# Reshaping a nanobody against a Paenibacillus zinc-finger protein

A loop phenylalanine, paired with another beside it, marks this site on a transcription factor zinc-finger domain-containing protein from Paenibacillus. The binder was a 126-residue nanobody, numbered here sequentially along the chain. Every structure, and every gain, loss or tie in binding, was computed rather than measured.

Target sequence: MEDKMDFICPVCGYDELKQPPYDEKGNESFDVCLCCGFEFGVDDMLFTFEAYRKEWLSNGAKWFFANIQSDNWSVDDQLKNIEKIKPMYTPYNRRKR

Starting nanobody: EVQLLESGGGLVQAGDSLRLSCAASGRTDGINAMGWFRQAPGKEREFVAAIRLFLDLTYYADSVKGRFTISRDNAKNTVYLQMNSLKPEDTAIYYCAAQRSRGLILKLLTGNADYWGQGTQVTVSS

A model of the two together, with the target as the first chain:
């Protein structure tokens, strides 16, 4: 259960990341969310999760890798997954710097 | 195969502006990021600017922030580098680079691009 919560994109709520975006010590994975395109370790130097999410949503919430988008996908439902993310292991405090 | 053709280089005076263009041709349908590198005589090639075609996100080296702007046309086959307030330290061969792939912009930013142009000379005199 908790391992699945660690596989959720903190930007868009995509819940099938291949690895956690950050490890237990907050080290970046340098992986990319296939939904919103956020690259962990690069874009978190330039954007807060919230700022990137706003930009992504204003552009129509398009999938970075559209081939895996399901037919009945709902951005509003996916965004609810963000509430499941454990705050202790996110780099939220790093990006406020 | 993708071919990158730079243009717009030249000799200018400090404080002038130049606009570089890079046209991509061939099998461009998988390119997801393009950018510019430069190499001055006796120095290693360094990152200048990149644009990620998804969301048109832009990335700049600290040395050019506020002076250079990367952009692209709507066809997504050409990128531009607007270079304002040029300094003699900007003198270099400017190379266009492109990345086909599934989106690790870090590879482009660190010079591990899939395709490279032949370069265009920019010379800024005092």
């Amino acid at each position: 259960m908790e391992d699945k919560m660690d596989f959720i994109c903190p930007v868009c709520g995509y819940d099938e990341l291949k690895q956690p975006p950050y490890d237990e010590k907050g080290n970046e994975s340098f992986d990319v969310c296939l939904c919103c395109g956020f690259e962990f370790g690069v874009d978190d130097m330039l954007f807060t999760f919230e700022a990137y999410r706003k930009e992504w949503l204003s552009n129509g919430a398009k999938w970075f890798f559209a081939n895996i988008q399901s037919d009945n996908w709902s951005v509003d439902d996916q965004l609810k997954n963000i509430e499941k993310i454990k705050p202790m292991y996110t780099p939220y405090n790093r990006r406020k710097r | 195969e993708v071919q990158l053709l730079e243009s717009g280089g030249g000799l200018v005076q400090a404080g002038d502006s130049l606009r570089l263009s890079c046209a991509a041709s061939g099998r461009t349908d998988g390119i997801n990021a393009m950018g510019w590198f430069r190499q001055a005589p006796g120095k290693e090639r360094e990152f200048v600017a990149a644009i990620r075609l998804f969301l048109d996100l832009t990335y700049y080296a600290d040395s050019v922030k506020g002076r250079f702007t990367i952009s692209r046309d709507n066809a997504k086959n050409t990128v531009y580098l607007q270079m304002n307030s040029l300094k003699p330290e900007d003198t270099a061969i400017y190379y266009c680079a492109a990345q086909r792939s599934r989106g690790l912009i870090l590879k482009l930013l660190t010079g591990n691009a899939d395709y490279w142009g032949q370069g265009t000379q920019v010379t800024v005199s005092s």

The nanobody's CDR2 loop faced the target's Asp43, Tyr52, Trp56 and that phenylalanine, Phe64, while CDR3 ran past the target's Asp31, Glu39 and Val42. Each round began from the current lead, initially this starting design.

## Round 1: L57I, L104M and L106F

The binder's Leu57 lay against target Phe47 and Tyr52, Leu104 against Asp31, Val32 and Glu39, and Leu106 against Phe30 and Val42. Modeling flagged L57I, L104M and L106F together as probably indistinguishable from the current lead, which stayed. Ile57 and Phe106 kept their predecessors' partners, while Met104 only grazed target Phe30 and Glu39. These hydrophobic swaps seemed tolerable as a set.

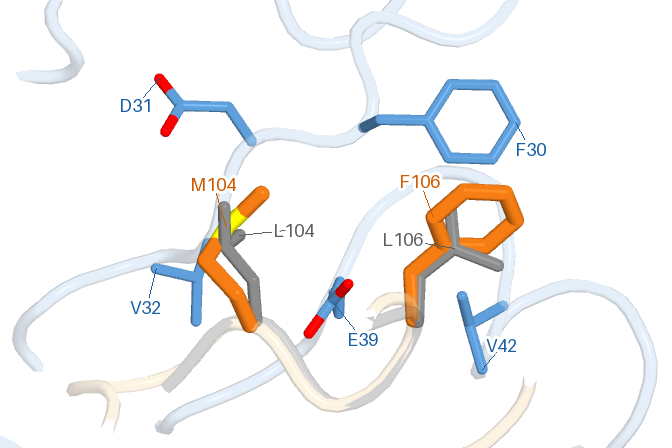
L106F and L104M near target Phe30, Asp31, Val32, Glu39 and Val42, with old side chains gray, new ones orange and target residues blue. In every panel, a dashed line is a polar contact in that particular model; the discussion ignores those that don't recur across predictions.

## Round 2: F54Y

The binder's Phe54 nestled among target Cys36, Gly37, Lys62, Trp63 and Phe64. Modeling suggested that, upon F54Y, the binder lost much of its affinity. No reliable bound arrangement emerged. Tyrosine adds only a hydroxyl, which may be costly to accommodate in such close surroundings.

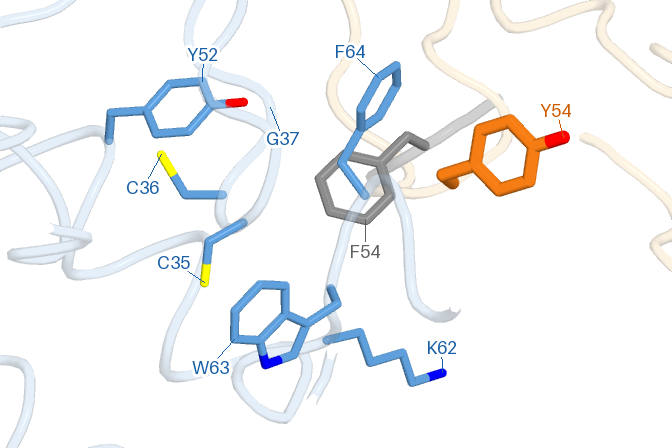
F54Y among target Cys36, Gly37, Lys62, Trp63 and Phe64.

## Round 3: R52K and L104Y

The binder's Arg52 hydrogen-bonded to the backbone of target Gly37 and formed a salt bridge with Asp43; Leu104 touched Asp31, Val32 and Glu39. The sequence containing R52K and L104Y was predicted to bind more tightly and became the current lead. Lys52 kept the Gly37 bond and touched Phe64, though the salt bridge was absent from this model. Tyr104 rested on Val32 and hydrogen-bonded to Asp31, which leucine's side chain cannot do. That bond may have helped, but neither mutation was tested alone.

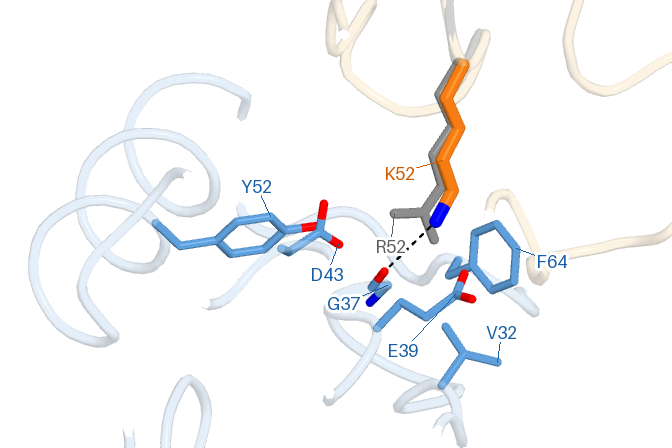
R52K near target Gly37, Asp43, Tyr52 and Phe64.

## Round 4: F54Y, R102Q and G103Y

The binder's Phe54 sat between target Cys36 and Phe64, Arg102 leaned on Phe64 and Phe65, and Gly103 skimmed the surface. The F54Y, R102Q and G103Y variant was predicted to engage the target less strongly than the current lead. Tyr54 hydrogen-bonded to the Cys36 backbone but retained only Phe64 as a packing partner. Gln102 made no lasting contact, and Tyr103 merely brushed Phe64. The new bond apparently did not repay the lost packing.

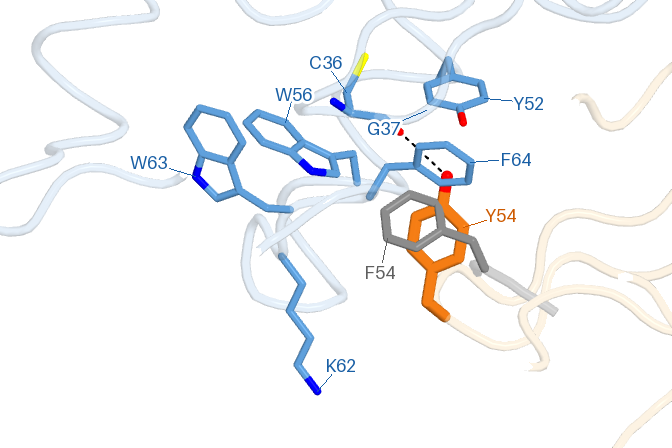
F54Y near target Cys36, Gly37, Trp63 and Phe64.

## Round 5: L57I

The binder's Leu57 rested on target Phe47 and Tyr52. The predicted effect of L57I was to leave binding about as it was, so the current lead stayed. Ile57 met the same rings, suggesting that either branched hydrocarbon suited them. The binder's Lys52 also showed a salt bridge to target Asp43, without evident gain.

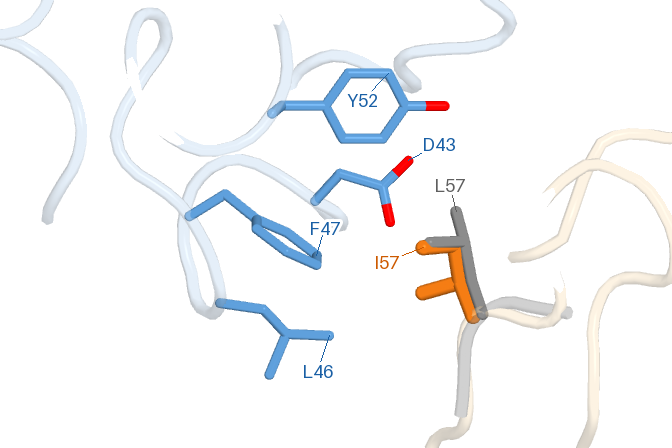
L57I beside target Phe47 and Tyr52.

## Round 6: F54I, Y104S and I105V

The binder's Phe54 lay by target Cys36 and Phe64, Tyr104 bonded to Asp31, and Ile105 touched Val42 while its backbone bonded to Glu39. Modeling flagged F54I, Y104S and I105V together as probably far looser than the current lead. The complex could not be placed with confidence. Every mutation shrank a contacting side chain, so lost surface coverage was a plausible cause.

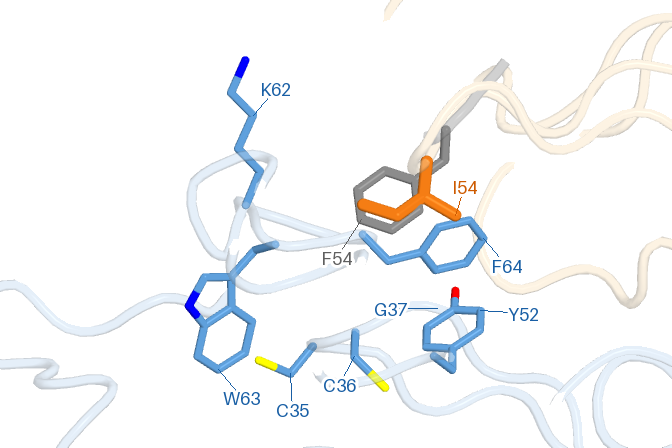
F54I among target Cys36, Gly37, Trp63 and Phe64.

## Round 7: Y59I, G103K and L106F

The binder's Tyr59 hydrogen-bonded to target Asp43 and lay against Leu46. Gly103 made only glancing contact, and Leu106 touched Phe30 and Val42. Modeling suggested that, with Y59I, G103K and L106F, the binder lost a great deal of affinity. Ile59 kept Leu46 but could not bond to Asp43, Lys103 hardly reached Glu39, and Phe106 lacked the backbone bond that Leu106 had made to Glu39. Losing these polar anchors may explain the drop.

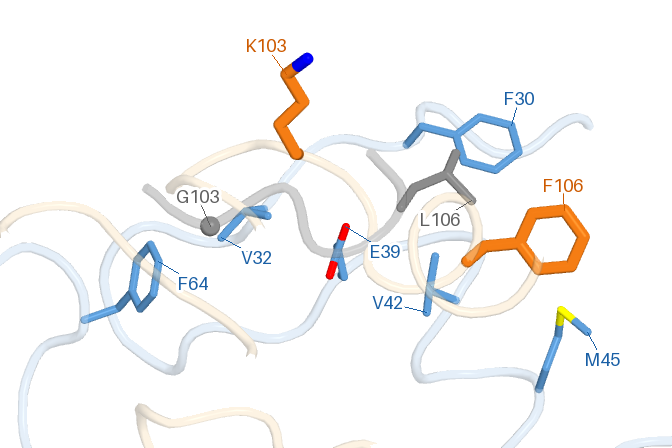
L106F and G103K near target Phe30, Val32, Glu39 and Val42.

## Round 8: L55I

The binder's Leu55 lay along a target helix, touching Tyr52, Trp56 and Asn59. The sequence containing L55I was predicted to bind more loosely. Yet Ile55 kept those partners and added a backbone hydrogen bond to Asn59, so the contacts did not explain the loss.

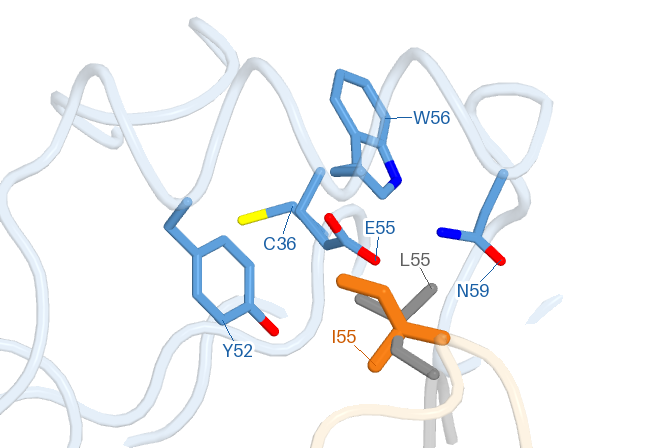
L55I against target Tyr52, Trp56 and Asn59.

## Round 9: Y59R and I105F

The binder's Tyr59 bonded to target Asp43, and Ile105 sat against Val42. The Y59R and I105F variant was predicted to engage the target far less strongly than the current lead. Arg59 touched Leu46 but, despite its positive charge, did not pair with Asp43. Phe105 kept the backbone bond to Glu39 and lost Val42. Complementary charge or extra bulk probably counts for little without the right geometry.

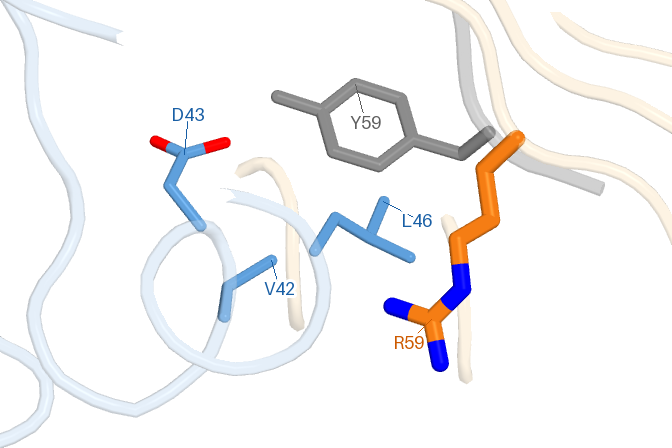
Y59R near target Val42, Asp43 and Leu46.

## Round 10: R102P

The binder's Arg102 stretched across target Phe64 and Phe65. The computed effect of R102P was to weaken binding. Pro102 held no persistent contact, suggesting that its short ring could not replace arginine's reach in this setting.

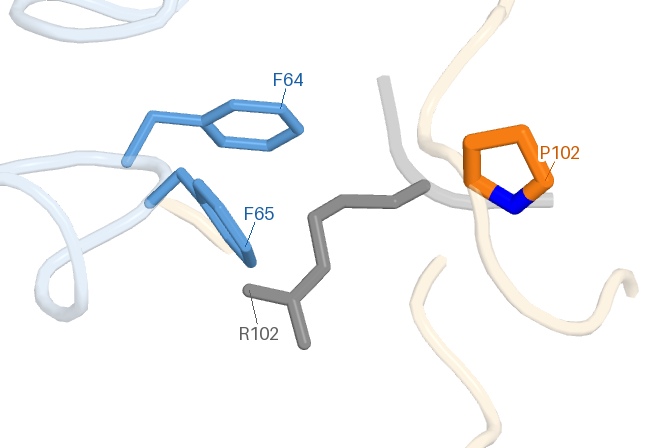
R102P near target Phe64 and Phe65.

## Round 11: L55I, L57I and R102P

The binder's Leu55 touched target Tyr52, Trp56 and Asn59, Leu57 touched Phe47 and Tyr52, and Arg102 touched Phe64 and Phe65. Modeling flagged L55I, L57I and R102P together as probably tighter than the current lead, and all three were carried forward. Both isoleucines now reached Glu55, and Pro102 met Phe65. The binder's Asn32 also touched Phe64, and Lys52 bonded to target Asp43 and Tyr52.

Separately, these mutations had given two predicted losses and a tie. Together they may have let the loops settle differently, which shows why single-mutation effects cannot simply be added.

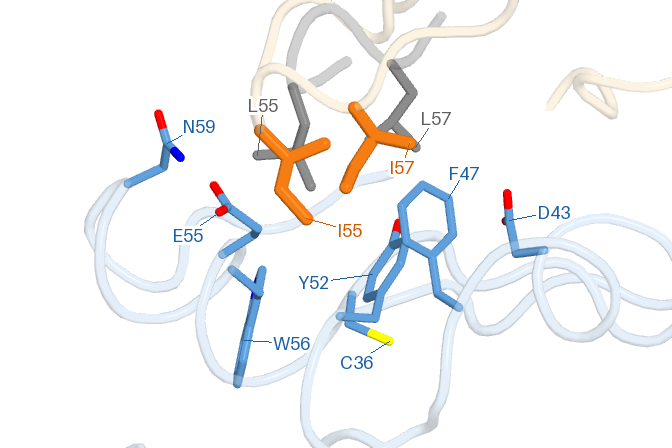
L55I and L57I along target Phe47, Tyr52, Glu55, Trp56 and Asn59.

## Round 12: I55K

The binder's Ile55 rested on target Tyr52, Glu55 and Trp56. Modeling suggested that, upon I55K, the binder lost much of its affinity. No dependable pose was found. Although Glu55 offered an opposite charge, the neighboring aromatic rings probably favored a compact nonpolar partner.

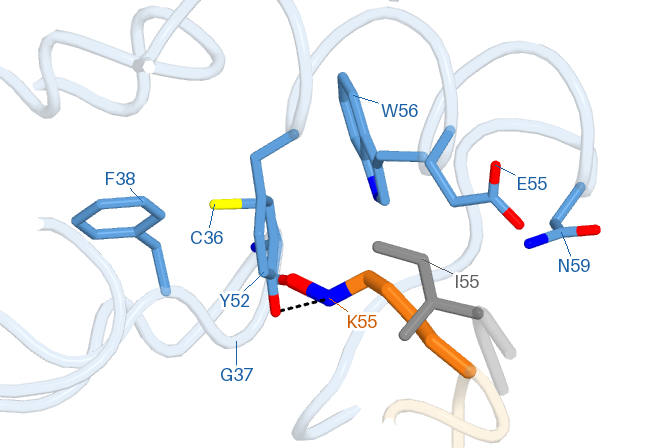
I55K near target Tyr52, Glu55 and Trp56.

## Round 13: I55L, Y59L and L106S

The binder's Ile55 touched target Tyr52, Glu55 and Trp56, Tyr59 bonded to Asp43, and Leu106 covered Val42. The sequence containing I55L, Y59L and L106S was predicted to bind more loosely. Leu55 lost Glu55, Leu59 lost Asp43, and Ser106 traded Val42 for an extra hydrogen bond to Glu39. The binder's Lys52 also let go of target Gly37 and Tyr52. These losses seemingly outweighed the new bond and broader packing by the binder's Phe54.

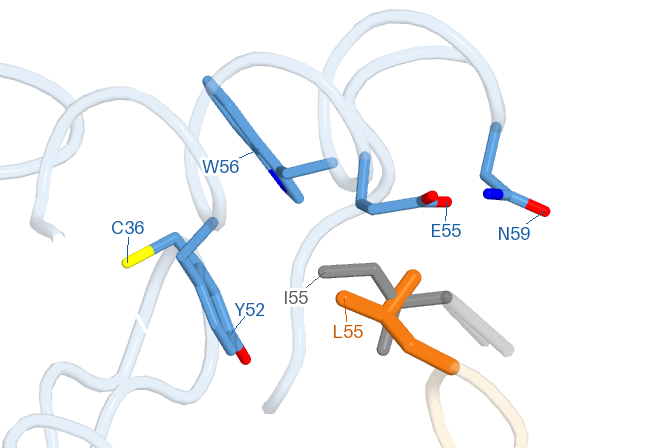
I55L beside target Tyr52, Glu55, Trp56 and Asn59.

## Round 14: Y59M

The binder's Tyr59 spanned target Asp43 and Leu46. The Y59M variant was predicted to engage the target far less strongly than the current lead, and it yielded no trustworthy pose. This isolated mutation supported the inference that the position needed a rigid ring presenting a hydroxyl to Asp43, which methionine lacks.

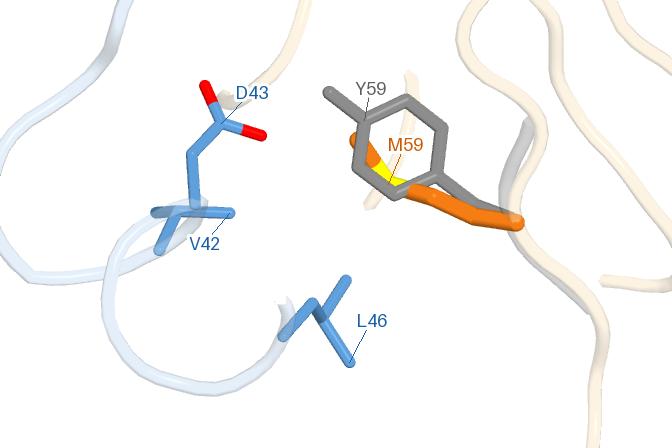
Y59M, laid onto the earlier design's pose, near target Val42, Asp43 and Leu46.

## Round 15: N32Y

The binder's Asn32, in CDR1, touched target Phe64. The predicted effect of N32Y was to strengthen binding, and the variant became the current lead. Tyr32 met the same residue, probably giving it a broader, aromatic surface to lie against. The binder's Phe54 also gained contact with target Lys62.

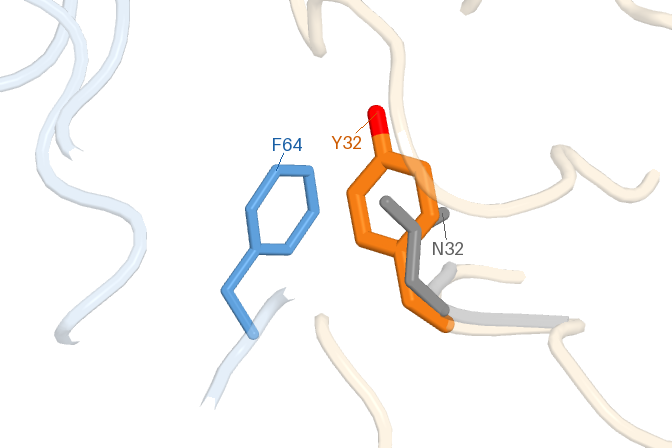
N32Y beside target Phe64.

## Round 16: F54Y, Y59S and L106F

The binder's Phe54 touched target Cys36, Lys62 and Phe64, Tyr59 bonded to Asp43, and Leu106 covered Val42. Modeling flagged F54Y, Y59S and L106F together as probably far looser than the current lead. No convincing complex formed. Earlier single mutations at 54 and 59 made those positions the likely causes; serine has a hydroxyl but lacks tyrosine's reach.

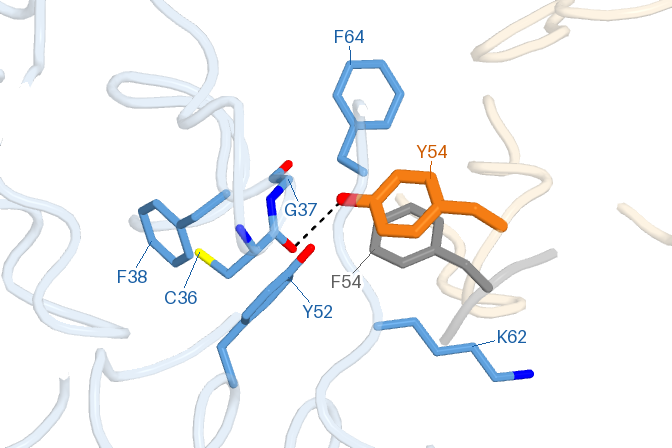
F54Y near target Cys36, Gly37, Lys62 and Phe64.

## Round 17: G103A

The binder's Gly103 lightly brushed target Val32, Glu39 and Phe64. Modeling suggested that, upon G103A, the binder retained about the same affinity, so glycine stayed. Ala103 only grazed Phe64, and its methyl group apparently found little to bury.

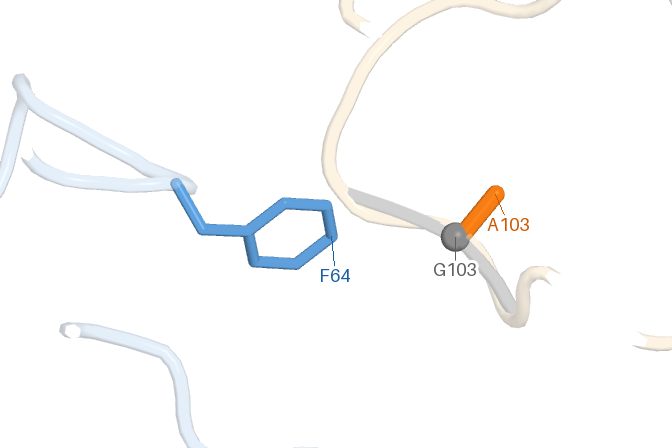
G103A near target Phe64.

## Round 18: F54Y, I55S and L106R

The binder's Phe54 touched target Cys36, Lys62 and Phe64, Ile55 touched Tyr52, Glu55 and Trp56, and Leu106 met Val42 and Glu39. The sequence containing F54Y, I55S and L106R was predicted to bind far more loosely. Tyr54 made only faint contact, Ser55 kept no packing but made a backbone bond to Asn59, and Arg106 lost the backbone bond to Glu39. The binder's Ser101 and Pro102 also released target Phe64 and Phe65. Making these hydrophobic positions more polar probably loosened both loops.

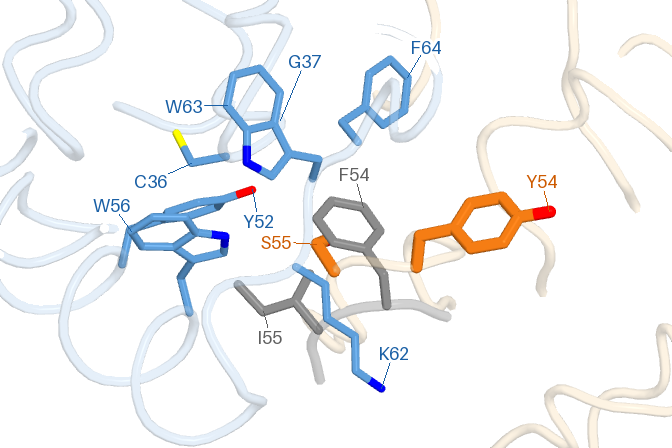
F54Y and I55S near target Cys36, Tyr52, Trp56 and Phe64.

## Round 19: K52L and I105L

The binder's Lys52 linked target Gly37, Asp43 and Tyr52, while Ile105 lay against Glu39 and Val42. The K52L and I105L variant was predicted to engage the target far less strongly than the current lead, with no credible pose. Leucine cannot replace lysine's charge or hydrogen bonds, making K52L the likelier cause, although I105L may have contributed.

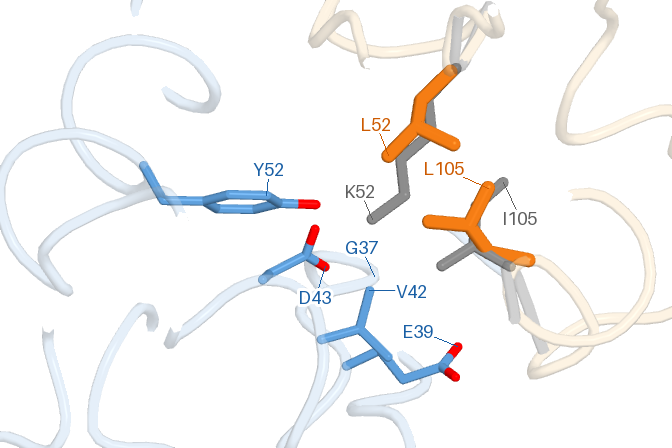
K52L and I105L, laid onto the earlier design's pose, near target Gly37, Glu39, Val42, Asp43 and Tyr52.

## What this target wants from a binder

The best design came from round 15 and carried N32Y, R52K, L55I, L57I, R102P and L104Y. It was predicted to bind far more tightly than the start, with a confidently modeled interface.

Final nanobody: EVQLLESGGGLVQAGDSLRLSCAASGRTDGIYAMGWFRQAPGKEREFVAAIKLFIDITYYADSVKGRFTISRDNAKNTVYLQMNSLKPEDTAIYYCAAQRSPGYILKLLTGNADYWGQGTQVTVSS

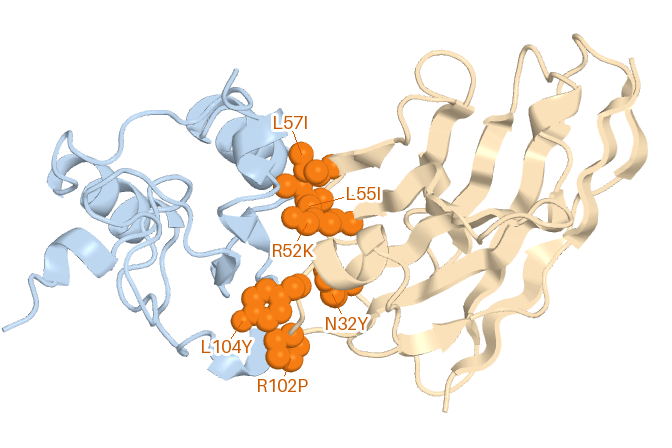
The whole final complex, with the target pale blue, the binder pale orange and side chains that differ from the start as orange spheres.

In CDR2, the predictions favored polar anchors flanking a hydrophobic core. The binder's Lys52 supplied a positive charge for target Asp43 and hydrogen bonds to Gly37 and Tyr52, while Tyr59 offered Asp43 a hydroxyl. Between them, Phe54 fitted against target Cys36, Lys62 and Phe64, and branched nonpolar residues at 55 and 57 covered Phe47, Tyr52 and Trp56. The isoleucines there were favored as a set with Pro102, which met target Phe65.

Elsewhere, the predictions favored an aromatic at binder position 32 against target Phe64 and, alongside Lys52, a tyrosine at 104 bonding to Asp31. The binder's Ile105 and Leu106 covered target Val42 while their backbones held Glu39, and position 103 did equally well with glycine or alanine.

The predictions argued against replacing the binder's Phe54 or Tyr59, putting a charged or polar side chain at 55, or removing the charge at 52. An added hydrogen bond seldom appeared to be worth lost packing.